Mutations in a minibinder against sulfurtransferase TusB

The binder covers a surface of the gammaproteobacterial sulfurtransferase TusB built around a helix with exposed aromatic and small nonpolar side chains. Neighboring loops, a strand and another helix add more hydrophobic residues, along with polar and charged ones. The binder has 68 residues and meets this surface mainly through its first two helices.

Target sequence: MLYIINKSHTDNLALSKCLQTASATDVVLLIEHAVYAALELSQSPLTAMAGSAVTVYALSPDMQARGVQQAACLDFIQYVDYAGFVELVAANQPIRSCF

Starting binder sequence: SRYFEQAVVEYLLYNQEKVIENRGDPGKVATYKQKARDFAGAVKRKLGDRDPAFVALIDQMMKEIEAA

The predicted pose of the binder on its target:
Amino acid sequence: MLYIINKSHTDNLALSKCLQTASATDVVLLIEHAVYAALELSQSPLTAMAGSAVTVYALSPDMQARGVQQAACLDFIQYVDYAGFVELVAANQPIRSCF
Amino acid sequence: SRYFEQAVVEYLLYNQEKVIENRGDPGKVATYKQKARDFAGAVKRKLGDRDPAFVALIDQMMKEIEAA
């Protein structure tokens, strides 16, 4: 399953709830304000995912727009542009959008 | 497959709603239109000549987003 999260982990529980239900084959994509959860120092729910089989991506254009530097993120975060976003949607089903 | 198309439509509709919600803020309107444009472009590049009916739907949705 692909989980798409658009809201900050400080404003919304969608990311935390998704992580409670995610299994080893699931993928999480952070877009918009959710990219702040990739920051190592953000007190993110993602800190518990170190060593997990769940794959976490952040959308690079949304990171750039917010000044989120890859060097400041948790080391297991992967990054995609819009072409990568479309490939994740194509490859991972079913999809859950948490808009 | 069918979930792919559904997710594409959902993301475009999401950006359209954001354009409508932010009509008083030209900077935010331009941002959400650009996000929709970049995503739709990437989808059409992936599809190439496959699924012309779905490409036509994407083009119509983008026309409505750009006009909003």

All structures and outcomes here come from computational prediction of the interface, and none has been confirmed by experiment. Each design is made from, and compared with, the parent sequence, meaning the best one so far.

1. Problem: The binder's Tyr11, in helix 1, lies against the target's Phe85 and Phe99, while its Phe39, in helix 2, meets Tyr82, Phe85 and Val86. What does Y11T/F39Q do? Solution: Predicted binding is greatly reduced, and the parent sequence stays. No reliable bound arrangement emerges. Replacing two rings with smaller polar groups probably strips the hydrophobic center of the interface, though the two effects cannot be separated.

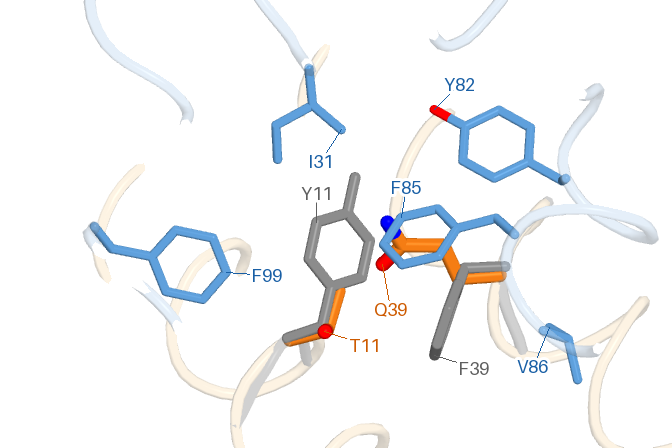
Y11T/F39Q is overlaid on the parent's pose, with old side chains in gray, new ones in orange, and target Ile31, Tyr82, Phe85, Val86 and Phe99 in blue. In every panel, a dashed line is a polar contact in that particular model; the text follows the consensus of the predictions, so the two can differ.

2. Problem: Asp38, in binder helix 2, rests on the target's Tyr82. How does D38M compare? Solution: It scores far above the parent sequence and is carried forward. Met38 touches the same tyrosine, and a long, flexible, nonpolar side chain likely suits the ring better than a short charged one that prefers water.

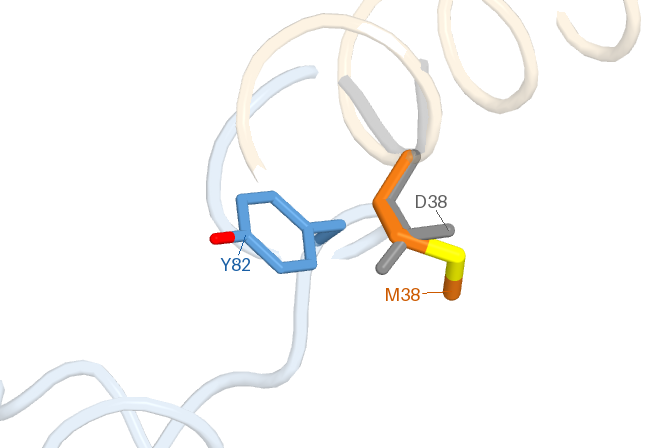
D38M is shown with target Tyr82.

3. Problem: Tyr3, early in binder helix 1, leans on the target's Gln93. What follows from Y3F? Solution: Predicted binding is essentially unchanged, and Tyr3 is retained. Phe3 keeps the Gln93 contact, suggesting that the hydroxyl adds little.

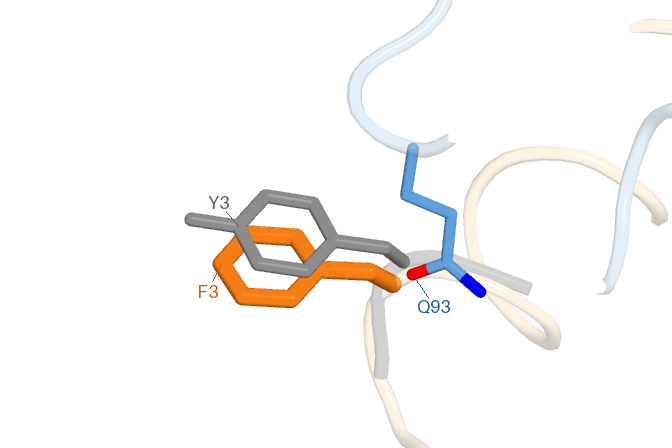
Y3F is shown with target Gln93.

4. Problem: Tyr14, in binder helix 1, hydrogen-bonds to the target's Asn6 and Glu32 and lies against Glu32 and Phe99, all loop residues. What is the effect of Y14I? Solution: Predicted affinity is much lower, so the mutation is dropped. Ile14 still reaches Phe99 but loses the other contacts. The site seems to favor tyrosine's combination of a broad ring and a hydrogen-bonding tip.

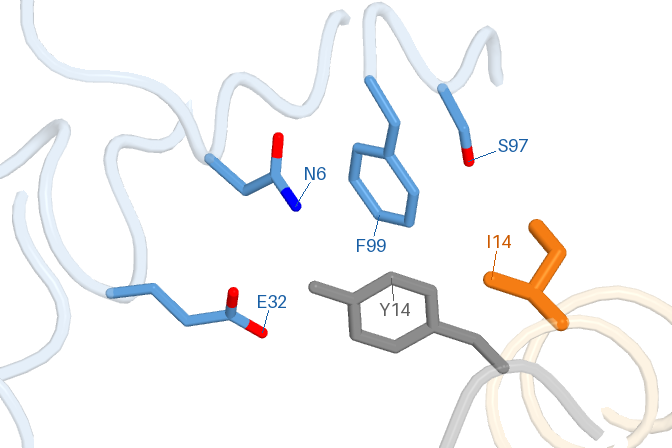
Y14I is shown with target Asn6, Glu32, Ser97 and Phe99.

5. Problem: Ala42, in binder helix 2, sits against the target's Tyr82. How does A42K fare? Solution: It scores far below the parent sequence and is set aside. The binder cannot be placed with confidence. A long, charged side chain plausibly does not fit where a methyl group meets the target helix.

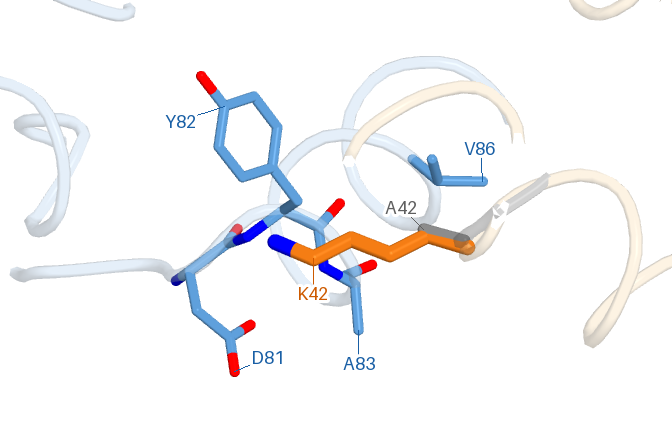
A42K is overlaid on the parent's pose beside target Asp81, Tyr82, Ala83 and Val86.

6. Problem: Lys46, in binder helix 2, lies along the target's Val86 and Glu87 and forms a salt bridge with the latter. What does K46S do? Solution: Predicted binding is reduced, and Lys46 stays. Ser46 only grazes Val86. The cost probably reflects losing both the charge pair and the packing of lysine's hydrocarbon stem.

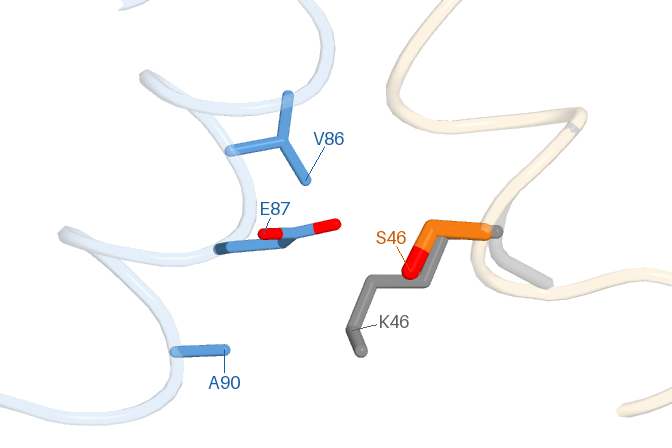
K46S is shown with target Val86, Glu87 and Ala90.

7. Problem: The binder's Met38 contacts the target's Tyr82. What happens with M38A? Solution: Predicted affinity is much lower, so Met38 remains. Ala38 still touches Tyr82. Elsewhere, binder Tyr11 gains a contact with target Phe99, and binder Ala7 loses one with target Ile95. Since alanine is also uncharged, methionine's advantage over aspartate likely depends on its larger nonpolar surface.

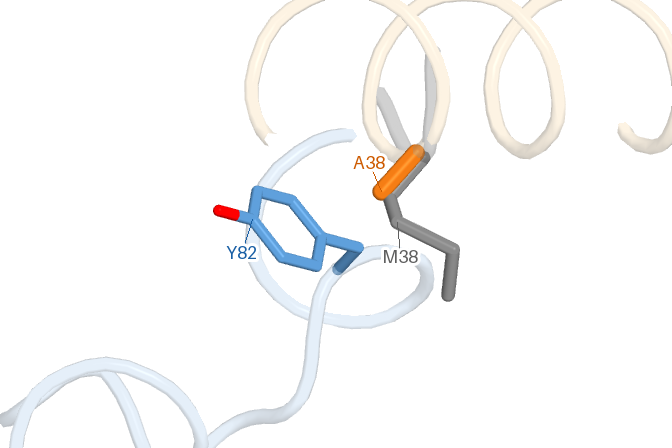
M38A is shown with target Tyr82.

8. Problem: The binder's Tyr14 hydrogen-bonds to the target's Asn6 and Glu32 and also meets Phe99. How does Y14Q compare? Solution: Predicted binding is sharply reduced, and the parent sequence stands. The modelled complex is too uncertain to assign contacts. Glutamine can form hydrogen bonds, but that apparently cannot make up for the ring's reach and surface.

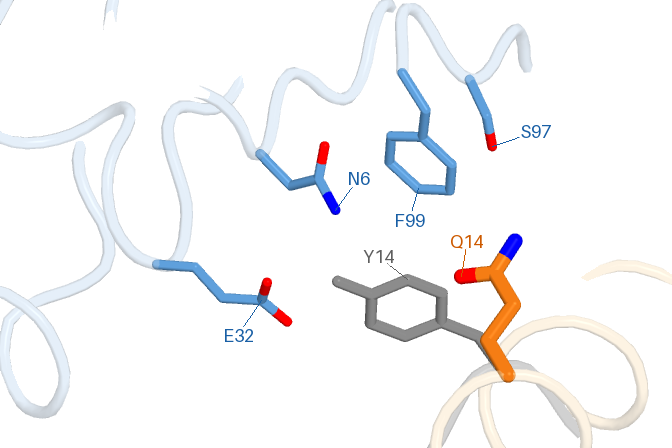
Y14Q is shown with target Asn6, Glu32, Ser97 and Phe99.

9. Problem: In the current parent sequence, Tyr11 rests against the target's Phe85. What does Y11F change? Solution: Predicted binding is about the same, and Tyr11 is kept. Phe11 preserves the contact, so the ring appears to matter more than the hydroxyl.

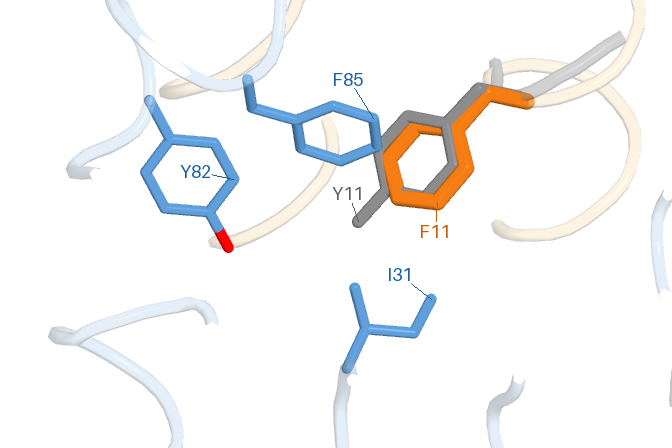
Y11F is shown with target Ile31, Tyr82 and Phe85.

10. Problem: Lys35, in binder helix 2, touches the target's Glu32, forms a salt bridge with Asp62 and hydrogen-bonds to Tyr82. Binder Phe39 nestles against target Tyr82, Phe85 and Val86. What results from K35M/F39I? Solution: The design scores far below the parent sequence and is discarded. It yields no dependable binding geometry. Methionine cannot form the salt bridge, and branched isoleucine may fill the ring's space poorly. Either or both could be responsible.

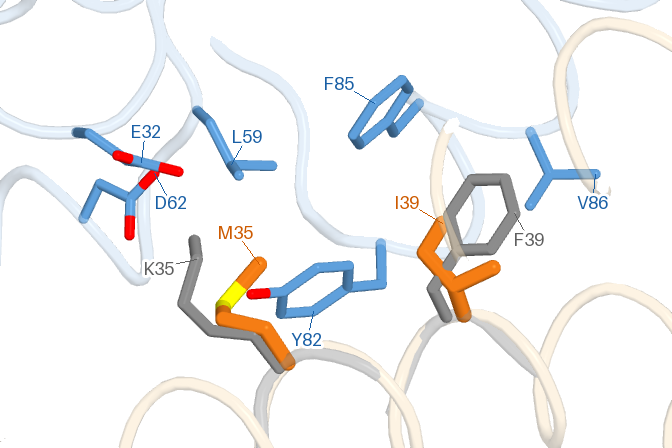
K35M/F39I is overlaid on the parent's pose with target Glu32, Leu59, Asp62, Tyr82, Phe85 and Val86.

11. Problem: Glu10, in binder helix 1, has no consistent target contact in the parent sequence. How does E10D fare? Solution: Predicted binding is improved, and the mutation is carried forward. Asp10 just brushes the target's Phe99. Binder Tyr3 gains a contact with target Pro94, and binder Tyr11 with target Ile31 and Tyr82. Meanwhile, binder Tyr14 loses its hydrogen bond to target Glu32, and binder Lys35 loses its packing against Glu32 and its hydrogen bond to Tyr82. The shorter side chain may let helix 1 settle differently, but these mixed changes give no clear explanation.

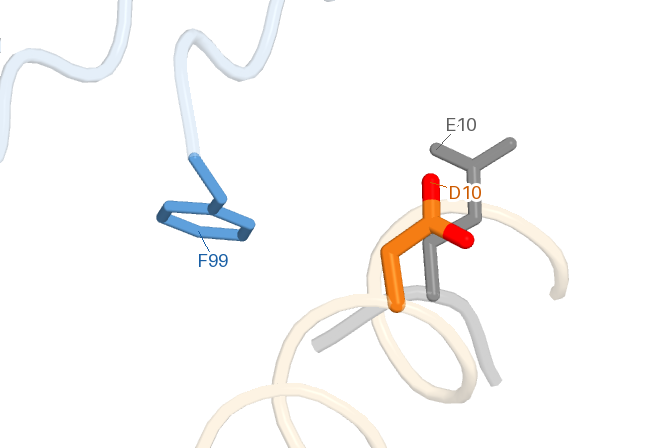
E10D is shown with target Phe99.

12. Problem: Lys18, in binder helix 1, makes no lasting contact with the target. What does K18Q do? Solution: Predicted binding is effectively unchanged, so the parent sequence stays. Gln18 does not engage the target either. A hydrogen bond appears between binder Tyr32 and target Glu32, without evident benefit.

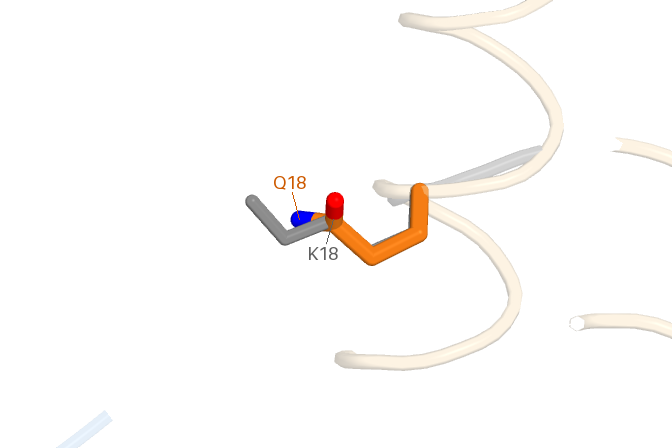
K18Q is shown, with no target residue near enough to draw.

13. Problem: Phe4, in binder helix 1, covers the target's Val86, Val89 and Ala90. Binder Lys46 touches target Val86, Glu87 and Ala90 and pairs its charge with Glu87. What is the effect of F4D/K46N? Solution: Predicted affinity is far lower, and neither mutation is kept. The binder's position becomes uncertain. Aspartate would put a charge on a nonpolar patch, and asparagine cannot keep the salt bridge. Both may contribute, in unknown shares.

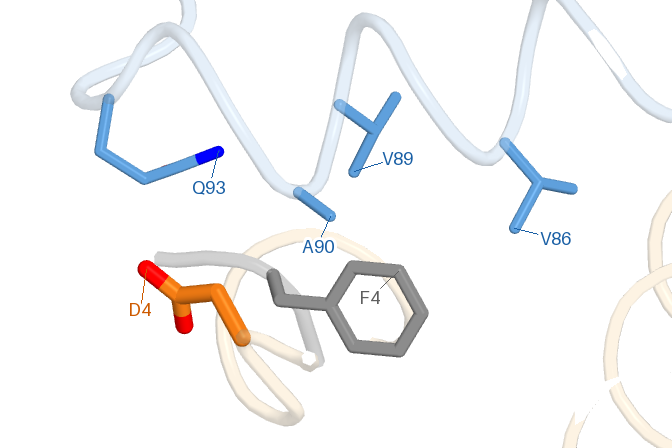
F4D is shown with target Val86, Val89, Ala90 and Gln93.

14. Problem: Neither Glu5 nor Lys18, both in binder helix 1, touches the target consistently. How does E5N/K18Q compare? Solution: It scores above the parent sequence, and both mutations are carried forward. Neither new residue makes a stable target contact, but binder Tyr14 and Tyr32 each gain a hydrogen bond to target Glu32. K18Q alone gave the Tyr32 bond without improvement, which points to E5N or to the combination. The effect is presumably indirect, perhaps involving the restored Tyr14 bond.

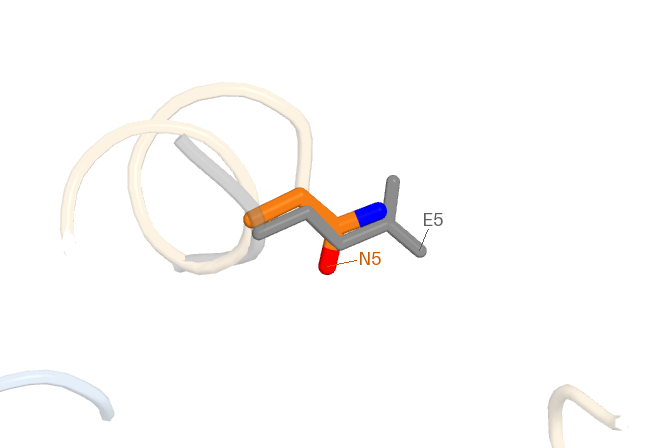
E5N is shown, with no target residue near enough to draw.

15. Problem: The binder's Tyr14 now hydrogen-bonds to the target's Glu32 and lies against Glu32 and Phe99. What follows from Y14E? Solution: Predicted binding is greatly reduced, and Tyr14 stays. Glu14 touches Phe99 but brings its negative charge close to Glu32. Binder Lys35 regains its Glu32 packing and Tyr82 hydrogen bond, while binder Asp10, Tyr11 and Tyr32 lose their links to target Phe99, Tyr82 and Glu32, respectively. Repulsion probably contributes, although the uncharged replacements suggest that losing tyrosine is costly in itself.

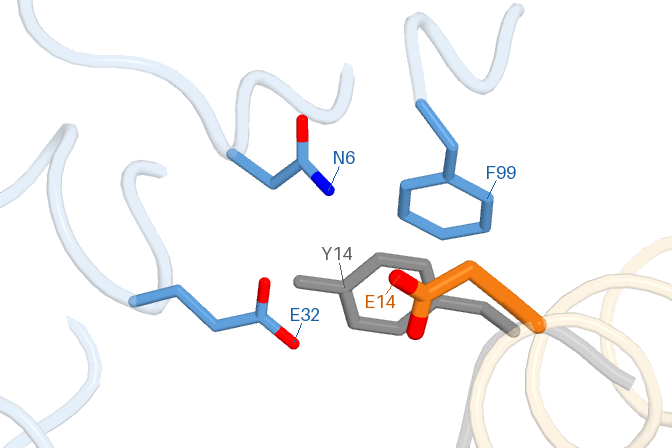
Y14E is shown with target Asn6, Glu32 and Phe99.

16. Problem: In binder helix 2, Ala42 meets the target's Tyr82, and Val43 meets the target's Val86. What does A42L/V43L do? Solution: Predicted affinity is much lower, and the parent sequence is retained. Both leucines keep those partners. Binder Asp10 gains a contact with target Ser97 and binder Tyr11 a hydrogen bond to Tyr82, but binder Phe4 loses Val86. The extra bulk may disturb a close fit, consistent with A42K, though neither leucine is tested alone.

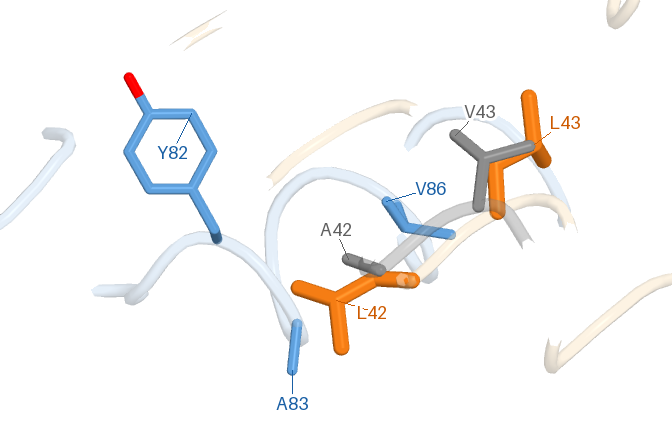
A42L/V43L is shown with target Tyr82, Ala83 and Val86.

The best sequence overall is design 14, which carries E5N/E10D/K18Q/D38M. It scores far above the starting binder, and its interface is predicted with confidence.

Final binder sequence: SRYFNQAVVDYLLYNQEQVIENRGDPGKVATYKQKARMFAGAVKRKLGDRDPAFVALIDQMMKEIEAA

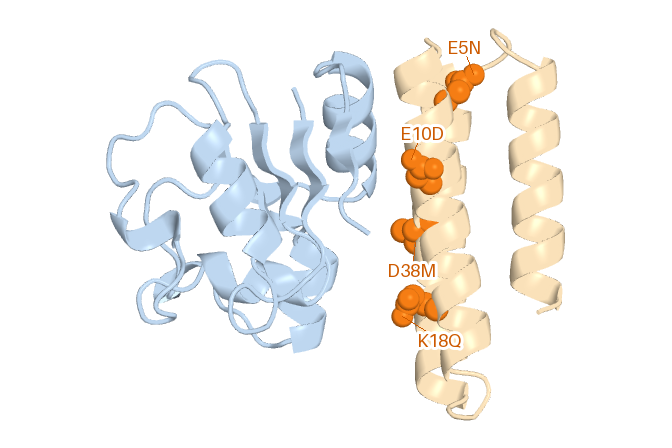
The whole final complex is shown with the target in pale blue, the binder in pale orange, and side chains that differ from the start as orange spheres.

The predictions favor a binder that covers the target's Tyr82, Phe85, Val86, Val89 and Ala90 with nonpolar side chains. Aromatic rings at binder positions 4, 11 and 39 supply much of this cover, although the evidence against removing them comes from paired mutations. Tyrosine and phenylalanine serve about equally at positions 3 and 11. Against the target's Tyr82, position 38 does best with a long nonpolar side chain, methionine, while nearby positions 42 and 43 do best as the compact alanine and valine pair.

Around this center, the predictions favor binder Tyr14 beside the target's Glu32 and Phe99, and lysines at 35 and 46 facing the target's Asp62 and Glu87, with the more direct evidence for Lys46. Aspartate is preferred to glutamate at position 10, and Asn5 with Gln18 helps for reasons that remain unclear. The changes to avoid are replacing Tyr14, shortening Met38 or Lys46, adding bulk around position 42, and exchanging the central rings for small polar or charged groups.